# Antibody Fv design against a bacterial helix-turn-helix protein

The target is a bacterial helix-turn-helix domain-containing protein. The site considered here spans helices, strands and a connecting loop, and mixes charged and aromatic side chains.

Target sequence: MHELDDRWLSVDEISQYLGVSSDSVYRWIDKHRMPAHKVGRFWKFKKTEVDDWVRGGGASDQANKGGRGA

Starting Fv: VH: QVQLVQSGAEVKKPGASVKVSCKGSGYYIRVLDTHWVRQAPGQRLEWIGEILASHDIIKYNQKFKGRVTLTVDISASTAYMELSSLRSEDTAVYYCARGGFTGELNIWGQGTLVTVSS VL: DVVMTQSPLSLPVTPGEPASISCRSSQSIVDSDGDTVLNWYLQKPGQSPQLLIYGISNRFSGVPDRFSGSGSGTDFTLKISRVEAEDVGVYYCMQATEDPFTFGQGTKVEIK

The predicted pose of the binder on its target:
């Protein structure tokens, strides 16, 4: 049962978890390197990976400035 | 506005090849799948394959394996489908379509008529 | 390949009346995670297909609420609660759970 809590989340589930639209998730995957995986026909997410990415500032509009630009 | 615009109609002889382009705008073609689907006169829609540049995924319907090549030029925001060794039964309208997050084909190009005749 | 079979293939309707289209798959299209990729498209005369319903029952953005999808396993249904003149065209179901993606034969909806 507890292993199901670490399951792959859908785009709807991760969008709801983060309180954003799926368009924001699309932009974050492309522009902010949000961790995402294509599993079969579906884009899936690991909550722990996304949480780490958020904690690292990845969801901010300034995420690319905080990368390794020097 | 998300939009897919395809190249114009083609007339080909049997044995030739055709390359259809599909320019995407309003989204990043690298991030979402591009699918190719055809519709011959009086026939059902038929899936040809998909390409996802961000994950280096290319899948072909086995019916077309060996004759179809899918590519993406990310800088031009353009996907291509090339079909070789054309036969008369390849006469069809060829569509590109954007894949969504759950496997749906949510935006379609206008279609490209390819006519194969002797 | 999964064979998708639609019924009826021709559906004349009176405007304002309901319509129902059946789609049956030759095998279960539920994947190992319990997910199903079953979509409905409308191809209006002279146009490209357009997405109506994805994931069995989810309306795509901009699709009127008179369209609804349901089903499970091998049996799926698209319903139009009140057909309008703009709803004419050919309706296709599609499965994308299994490679290759496969479409039904189409159901031509027309005003009688």
């Amino acid at each position: 049962m507890h292993e199901l809590d670490d399951r792959w989340l859908s785009v709807d589930e991760i969008s709801q978890y983060l309180g954003v639209s799926s368009d924001s998730v699309y932009r974050w995957i492309d522009k902010h390197r949000m961790p995402a995986h294509k599993v079969g026909r579906f884009w899936k997410f690991k909550k722990t990976e996304v949480d780490d990415w958020v904690r690292g500032g990845g969801a901010s509009d300034q995420a690319n400035k905080g990368g390794r630009g020097a | 506005q998300v939009q897919l615009v395809q190249s114009g109609a083609e007339v080909k002889k049997p044995g030739a090849s055709v390359k259809v382009s599909c320019k995407g705008s309003g989204y990043y073609i690298r991030v979402l799948d591009t699918h190719w689907v055809r519709q011959a006169p009086g026939q059902r829609l038929e899936w040809i394959g998909e390409i996802l540049a961000s994950h280096d995924i290319i899948k072909y319907n086995q019916k077309f394996k060996g004759r179809v090549t899918l590519t993406v030029d990310i800088s031009a925001s353009t996907a291509y489908m090339e079909l070789s060794s054309l036969r008369s039964e390849d006469t069809a309208v060829y569509y590109c379509a954007r894949g969504g997050f759950t496997g749906e084909l949510n935006i379609w190009g206008q279609g490209t008529l390819v006519t194969v005749s002797s | 390949d999964v064979v998708m079979t639609q019924s009826p293939l021709s559906l004349p309707v009176t405007p304002g009346e309901p319509a129902s289209i059946s789609c049956r798959s030759s095998q279960s299209i539920v994947d190992s995670d319990g997910d199903t990729v079953l979509n409905w498209y409308l191809q209006k005369p002279g146009q490209s297909p357009q997405l109506l319903i994805y994931g069995i029952s989810n309306r795509f953005s901009g699709v009127p609420d008179r369209f609804s999808g349901s089903g499970s396993g091998t049996d799926f249904t698209l319903k139009i609660s009140r057909v309008e003149a703009e709803d004419v065209g050919v309706y296709y179901c599609m499965q994308a759970t299994e490679d290759p993606f496969t479409f039904g034969q189409g159901t031509k909806v027309e005003i009688k």

Every structure and binding effect described here is predicted by computation, not measured. Antibody residues are marked VH or VL, and unmarked residues belong to the target. Numbering is sequential along each chain. The starting Fv, which has no reliable modelled pose, serves as the first lead.

## VL D35Y/V37E

VL D35Y/V37E, in CDR-L1, is expected to hurt binding. It shifts a negative charge along the loop and adds an aromatic ring. Neither version docks convincingly, so contacts cannot explain the result, and the starting Fv stays.

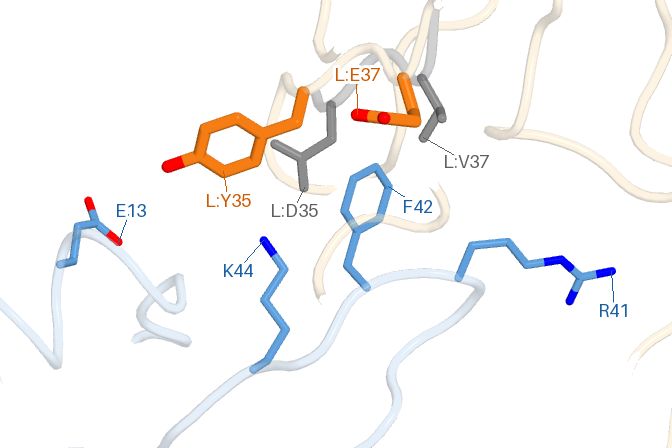
VL D35Y/V37E near target R41, F42 and K44, with old side chains gray, new ones orange and target residues blue. Dashes in these pictures mark polar contacts in a single prediction; the text follows the consensus of the predictions, so the two can differ.

## VH F101I/T102F

With VH F101I/T102F, predicted affinity decreases. The aromatic ring moves one position along CDR-H3 and the loop becomes more hydrophobic, but the pose remains uncertain. The candidate is dropped.

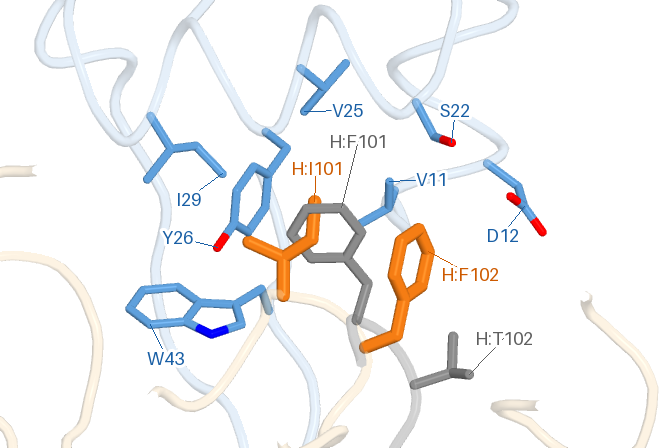
VH F101I/T102F with target V11, D12, Y26 and W43.

## VH V31Y/T102A and VL D99M

VH V31Y/T102A with VL D99M gives a predicted loss. Adding bulk to CDR-H1, trimming CDR-H3 and removing a CDR-L3 charge produces no dependable interface to interpret. The starting Fv remains the current lead.

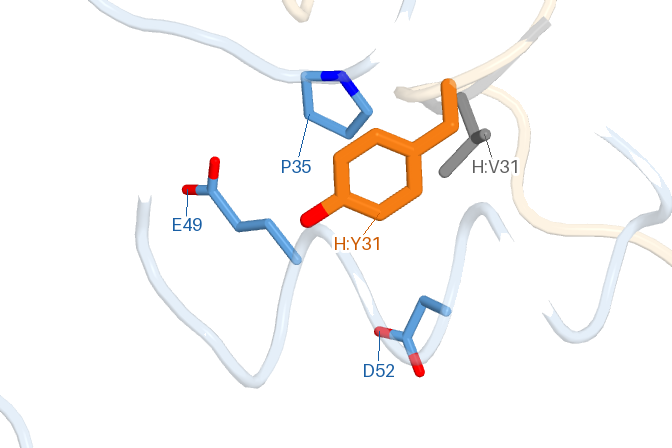
VH V31Y near target P35, E49 and D52, with the old binder superimposed on the new pose.

## VH F101K and VL P100T

VH F101K with VL P100T is expected to help, and this candidate becomes the current lead. The Fv now adopts a well-defined pose. In CDR-H3, VH K101 lies against the helical residues V11 and D12 and forms a salt bridge with D12, which phenylalanine cannot do. VL T100, in CDR-L3, only grazes R41. The lysine is the likelier contributor, although neither mutation is tested alone.

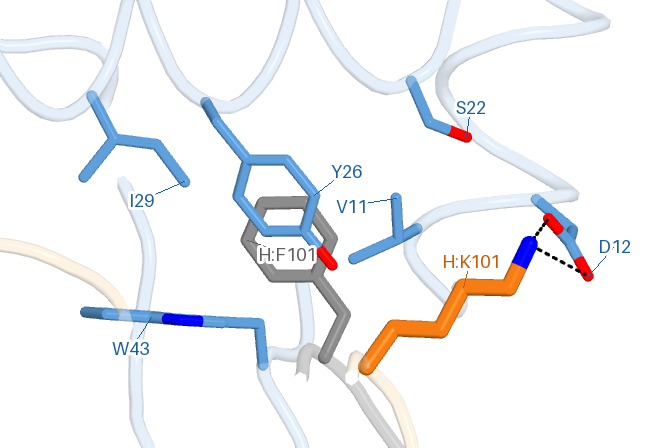
VH F101K with target V11, D12, S22 and Y26.

## VH D33E and VL T97K

Predicted affinity is essentially unchanged by VH D33E with VL T97K, so the current lead stays. In CDR-H1, the longer VH E33 keeps the salt bridge to K38 and also reaches R41, while VH H55 gains contact with K38. In CDR-L3, VL K97 loses the backbone hydrogen bond that threonine makes with R41. These changes may offset each other.

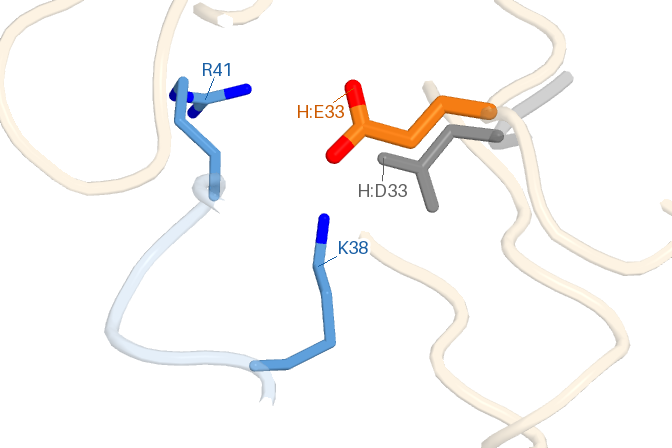
VH D33E with target K38 and R41.

## VH L32Y/E50W and VL T97Y

VH L32Y/E50W with VL T97Y brings a large predicted loss and is discarded. In the current lead, VH L32 rests on Y26, VH E50 in CDR-H2 forms a salt bridge with R41, and VL T97 has a backbone hydrogen bond to that same arginine. The candidate has no reliable pose. Removing the acid and crowding R41 with rings is a plausible cause.

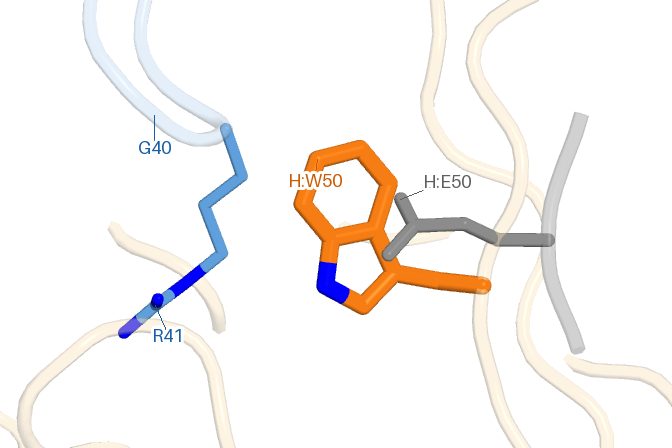
VH E50W beside target G40 and R41.

## VH E50Y and VL T97H

The modelled interaction gets weaker with VH E50Y and VL T97H, and neither is kept. VH Y50 touches R41 but cannot replace the salt bridge, and the backbone hydrogen bonds to R41 at VL positions 97 and 98 disappear. VL D99 picks up a salt bridge to R41, and a like-charge approach by VH K59 is relieved, but these apparently do not make up for the original arrangement.

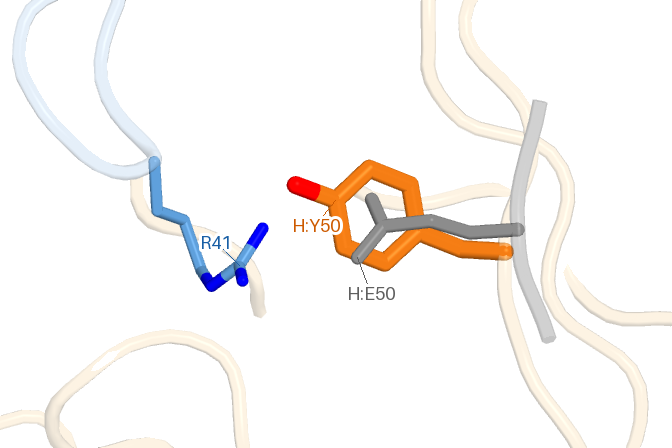
VH E50Y beside target R41.

## VH Y28D/L52W and VL F101E

Predicted affinity falls sharply for VH Y28D/L52W with VL F101E, leaving the current lead in place. All the replaced residues provide packing: VH Y28 in CDR-H1 against Y26, R27 and D30, VH L52 in CDR-H2 against K38, and VL F101 in CDR-L3 against R41. The candidate no longer docks convincingly. Exchanging rings for acids may remove useful surface, and tryptophan may be too bulky, but the effects cannot be separated.

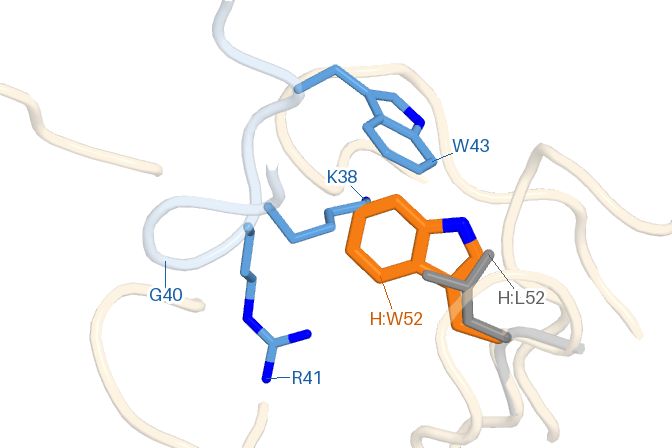
VH L52W near target K38, R41 and W43, with the candidate superimposed on the earlier design's pose.

## VH V31Q and VL E98R

VH V31Q with VL E98R is expected to hurt badly and is rejected. VH V31 nestles among Y26, I29, D30 and W43, with a backbone hydrogen bond to W43, while VL E98 has one to R41. After mutation the pose is uncertain. Glutamine probably fits the largely hydrophobic patch poorly, and the new arginine may repel R41.

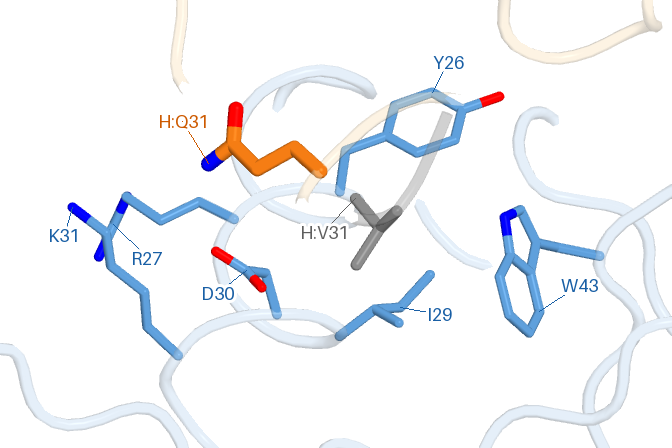
VH V31Q among target Y26, I29, D30 and W43.

## VH H55F/K101L/T102D

VH H55F/K101L/T102D weakens the modelled interaction and is not carried forward. In the current lead, VH H55 contacts W43, VH K101 pairs with D12, and VH T102 touches F42. The candidate cannot be placed with confidence. CDR-H3 loses a positive charge and gains a negative one, which would plausibly disfavor its approach to D12.

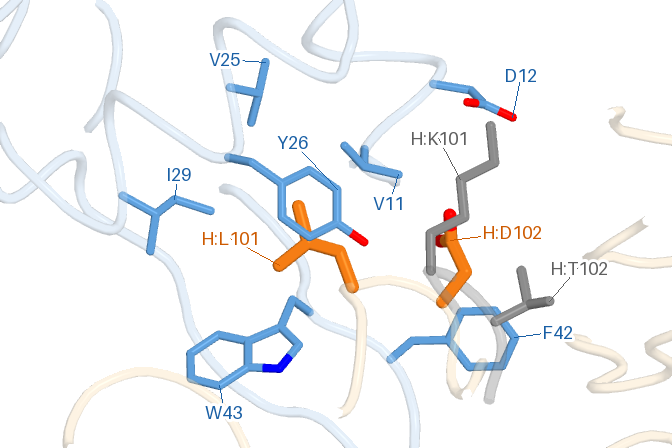
VH K101L/T102D with target V11, D12 and F42.

## VH Y28T/V31A

A large predicted loss follows from VH Y28T/V31A, so the current lead stands. Both mutations shrink CDR-H1 side chains that cover the helix around Y26 and D30, and no dependable pose remains. Threonine and alanine are probably too small, at least together, to fill that space.

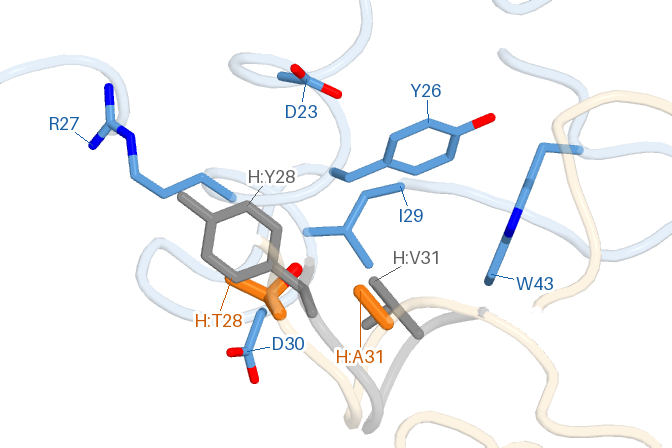
VH Y28T/V31A with target Y26, R27, I29 and D30.

## VH L32R/S54E

Predicted affinity increases with VH L32R/S54E, which becomes the current lead. VH R32 lies against Y26 as leucine does. In CDR-H2, VH E54 rests on W43, which serine only brushes. Elsewhere, VH E50 gains packing with R41 and VH K101 with Y26, while VH T102 eases away from F42. Neither new charge forms a salt bridge, so side-chain reach may matter more than charge here.

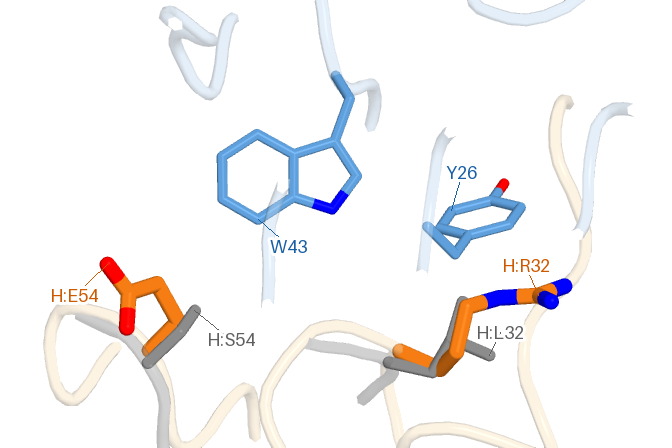
VH L32R/S54E with target Y26 and W43.

## VH Y28K and VL T97S

The modelled interaction gets much weaker with VH Y28K and VL T97S, and the candidate is dropped. In the current lead, VH Y28 spreads across Y26, R27, D30 and K31, and VL T97 has its backbone hydrogen bond to R41. The mutated Fv has no clear pose. Lysine lacks the ring's flat surface and may be repelled by R27 and K31, though the serine could also contribute.

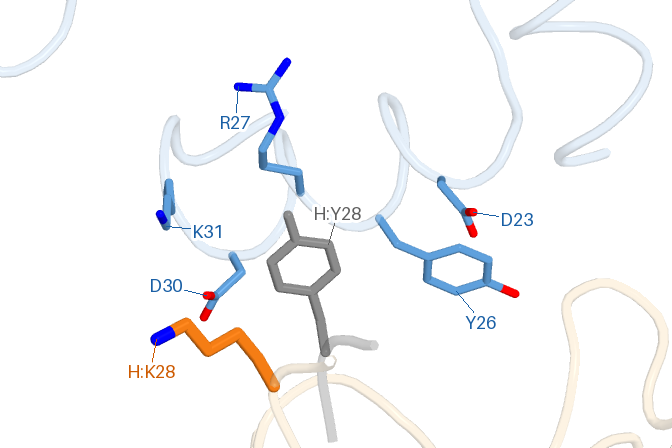
VH Y28K with target Y26, R27, D30 and K31.

## VH T102H and VL A96G

VH T102H with VL A96G yields a predicted gain and becomes the current lead. VH H102 trades threonine's marginal contact with F42 for a hydrogen bond to D12. VL G96 gives up alanine's faint touch on R41. VL D35 now contacts F42 and forms a salt bridge with K44, while the recently gained packing at VH E50 and VH K101 is lost. The new polar contacts may explain the benefit, with glycine perhaps letting VL settle differently.

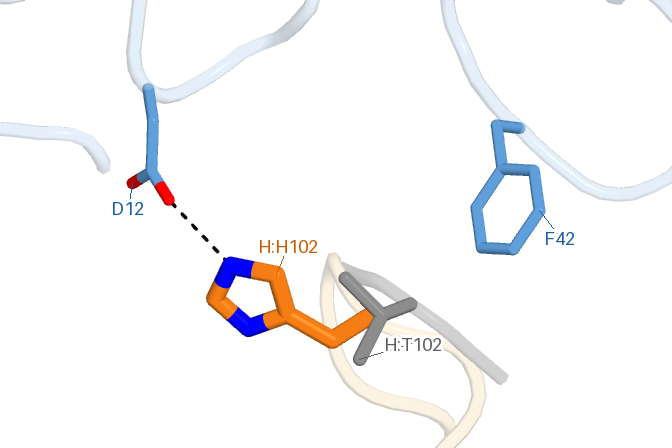
VH T102H with target D12 and F42.

## VH R32Y/E54L/G99L

VH R32Y/E54L/G99L strengthens the modelled interaction and is kept. VH Y32 and VH L54 preserve the contacts with Y26 and W43, respectively, using uncharged side chains that may suit those rings better. In CDR-H3, VH L99 reaches R41, where glycine makes no lasting contact. VH K101 regains Y26 and VL V37 meets F42, while packing is lost between VH Y28 and Y26, VH R30 and D30, and VH V31 and W43.

VH Y32 also appears in the earlier candidate with VH E50W and VL T97Y. Its acceptance here suggests those partners drive that predicted loss, although the background differs.

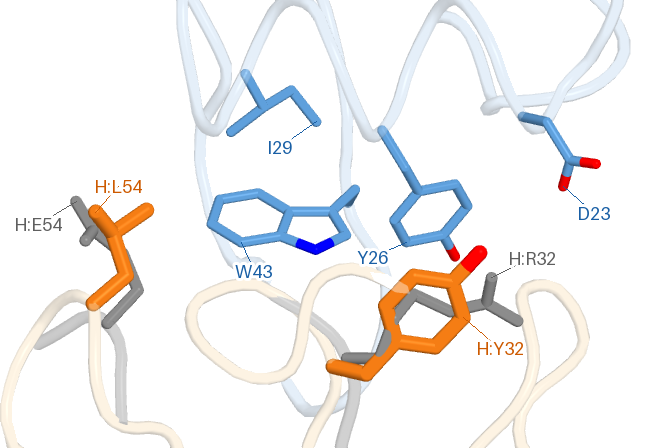
VH R32Y/E54L with target Y26, I29 and W43.

## The resulting Fv

This last candidate is the best overall, with a large predicted gain over the start and a confidently modelled interface. It carries VH L32Y/S54L/G99L/F101K/T102H and VL A96G/P100T.

Final Fv: VH: QVQLVQSGAEVKKPGASVKVSCKGSGYYIRVYDTHWVRQAPGQRLEWIGEILALHDIIKYNQKFKGRVTLTVDISASTAYMELSSLRSEDTAVYYCARLGKHGELNIWGQGTLVTVSS VL: DVVMTQSPLSLPVTPGEPASISCRSSQSIVDSDGDTVLNWYLQKPGQSPQLLIYGISNRFSGVPDRFSGSGSGTDFTLKISRVEAEDVGVYYCMQGTEDTFTFGQGTKVEIK

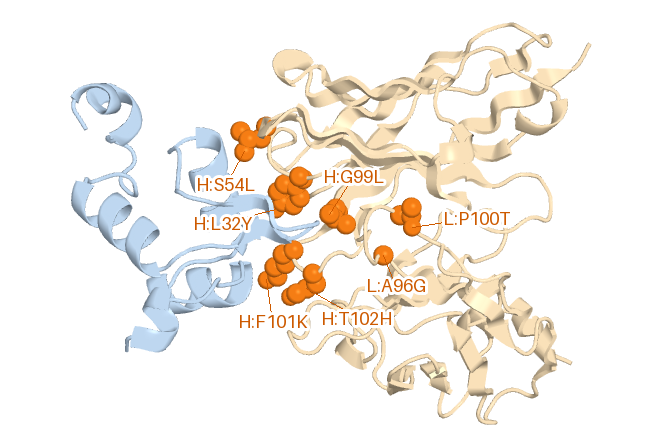
The whole final complex, with the target pale blue, the Fv pale orange and side chains that differ from the start as orange spheres.

## What the target wants from a binder

On the helices, the predictions favor a positive charge and a hydrogen-bonding partner for D12, supplied by VH K101 and VH H102. They also favor an aromatic ring at VH 28 and a compact, branched hydrophobe at VH 31 to cover the stretch from Y26 to K31. VH 32 and VH 54 accept more variety against Y26 and W43, with tyrosine and leucine in the best combination.

On the strands and loop, the preferred design matches basic residues with acids: VH D33 for K38, VH E50 for R41 and VL D35 for K44. R41 is further enclosed by VH L99, VL F101 and backbone hydrogen bonds with CDR-L3, while VH L52 covers K38 and W43.

The predictions argue against small or charged residues at VH 28, alanine or glutamine at VH 31, aromatics in place of VH E50, and a CDR-H3 made acidic near D12. Because every candidate combines mutations, these position-level preferences remain inferences.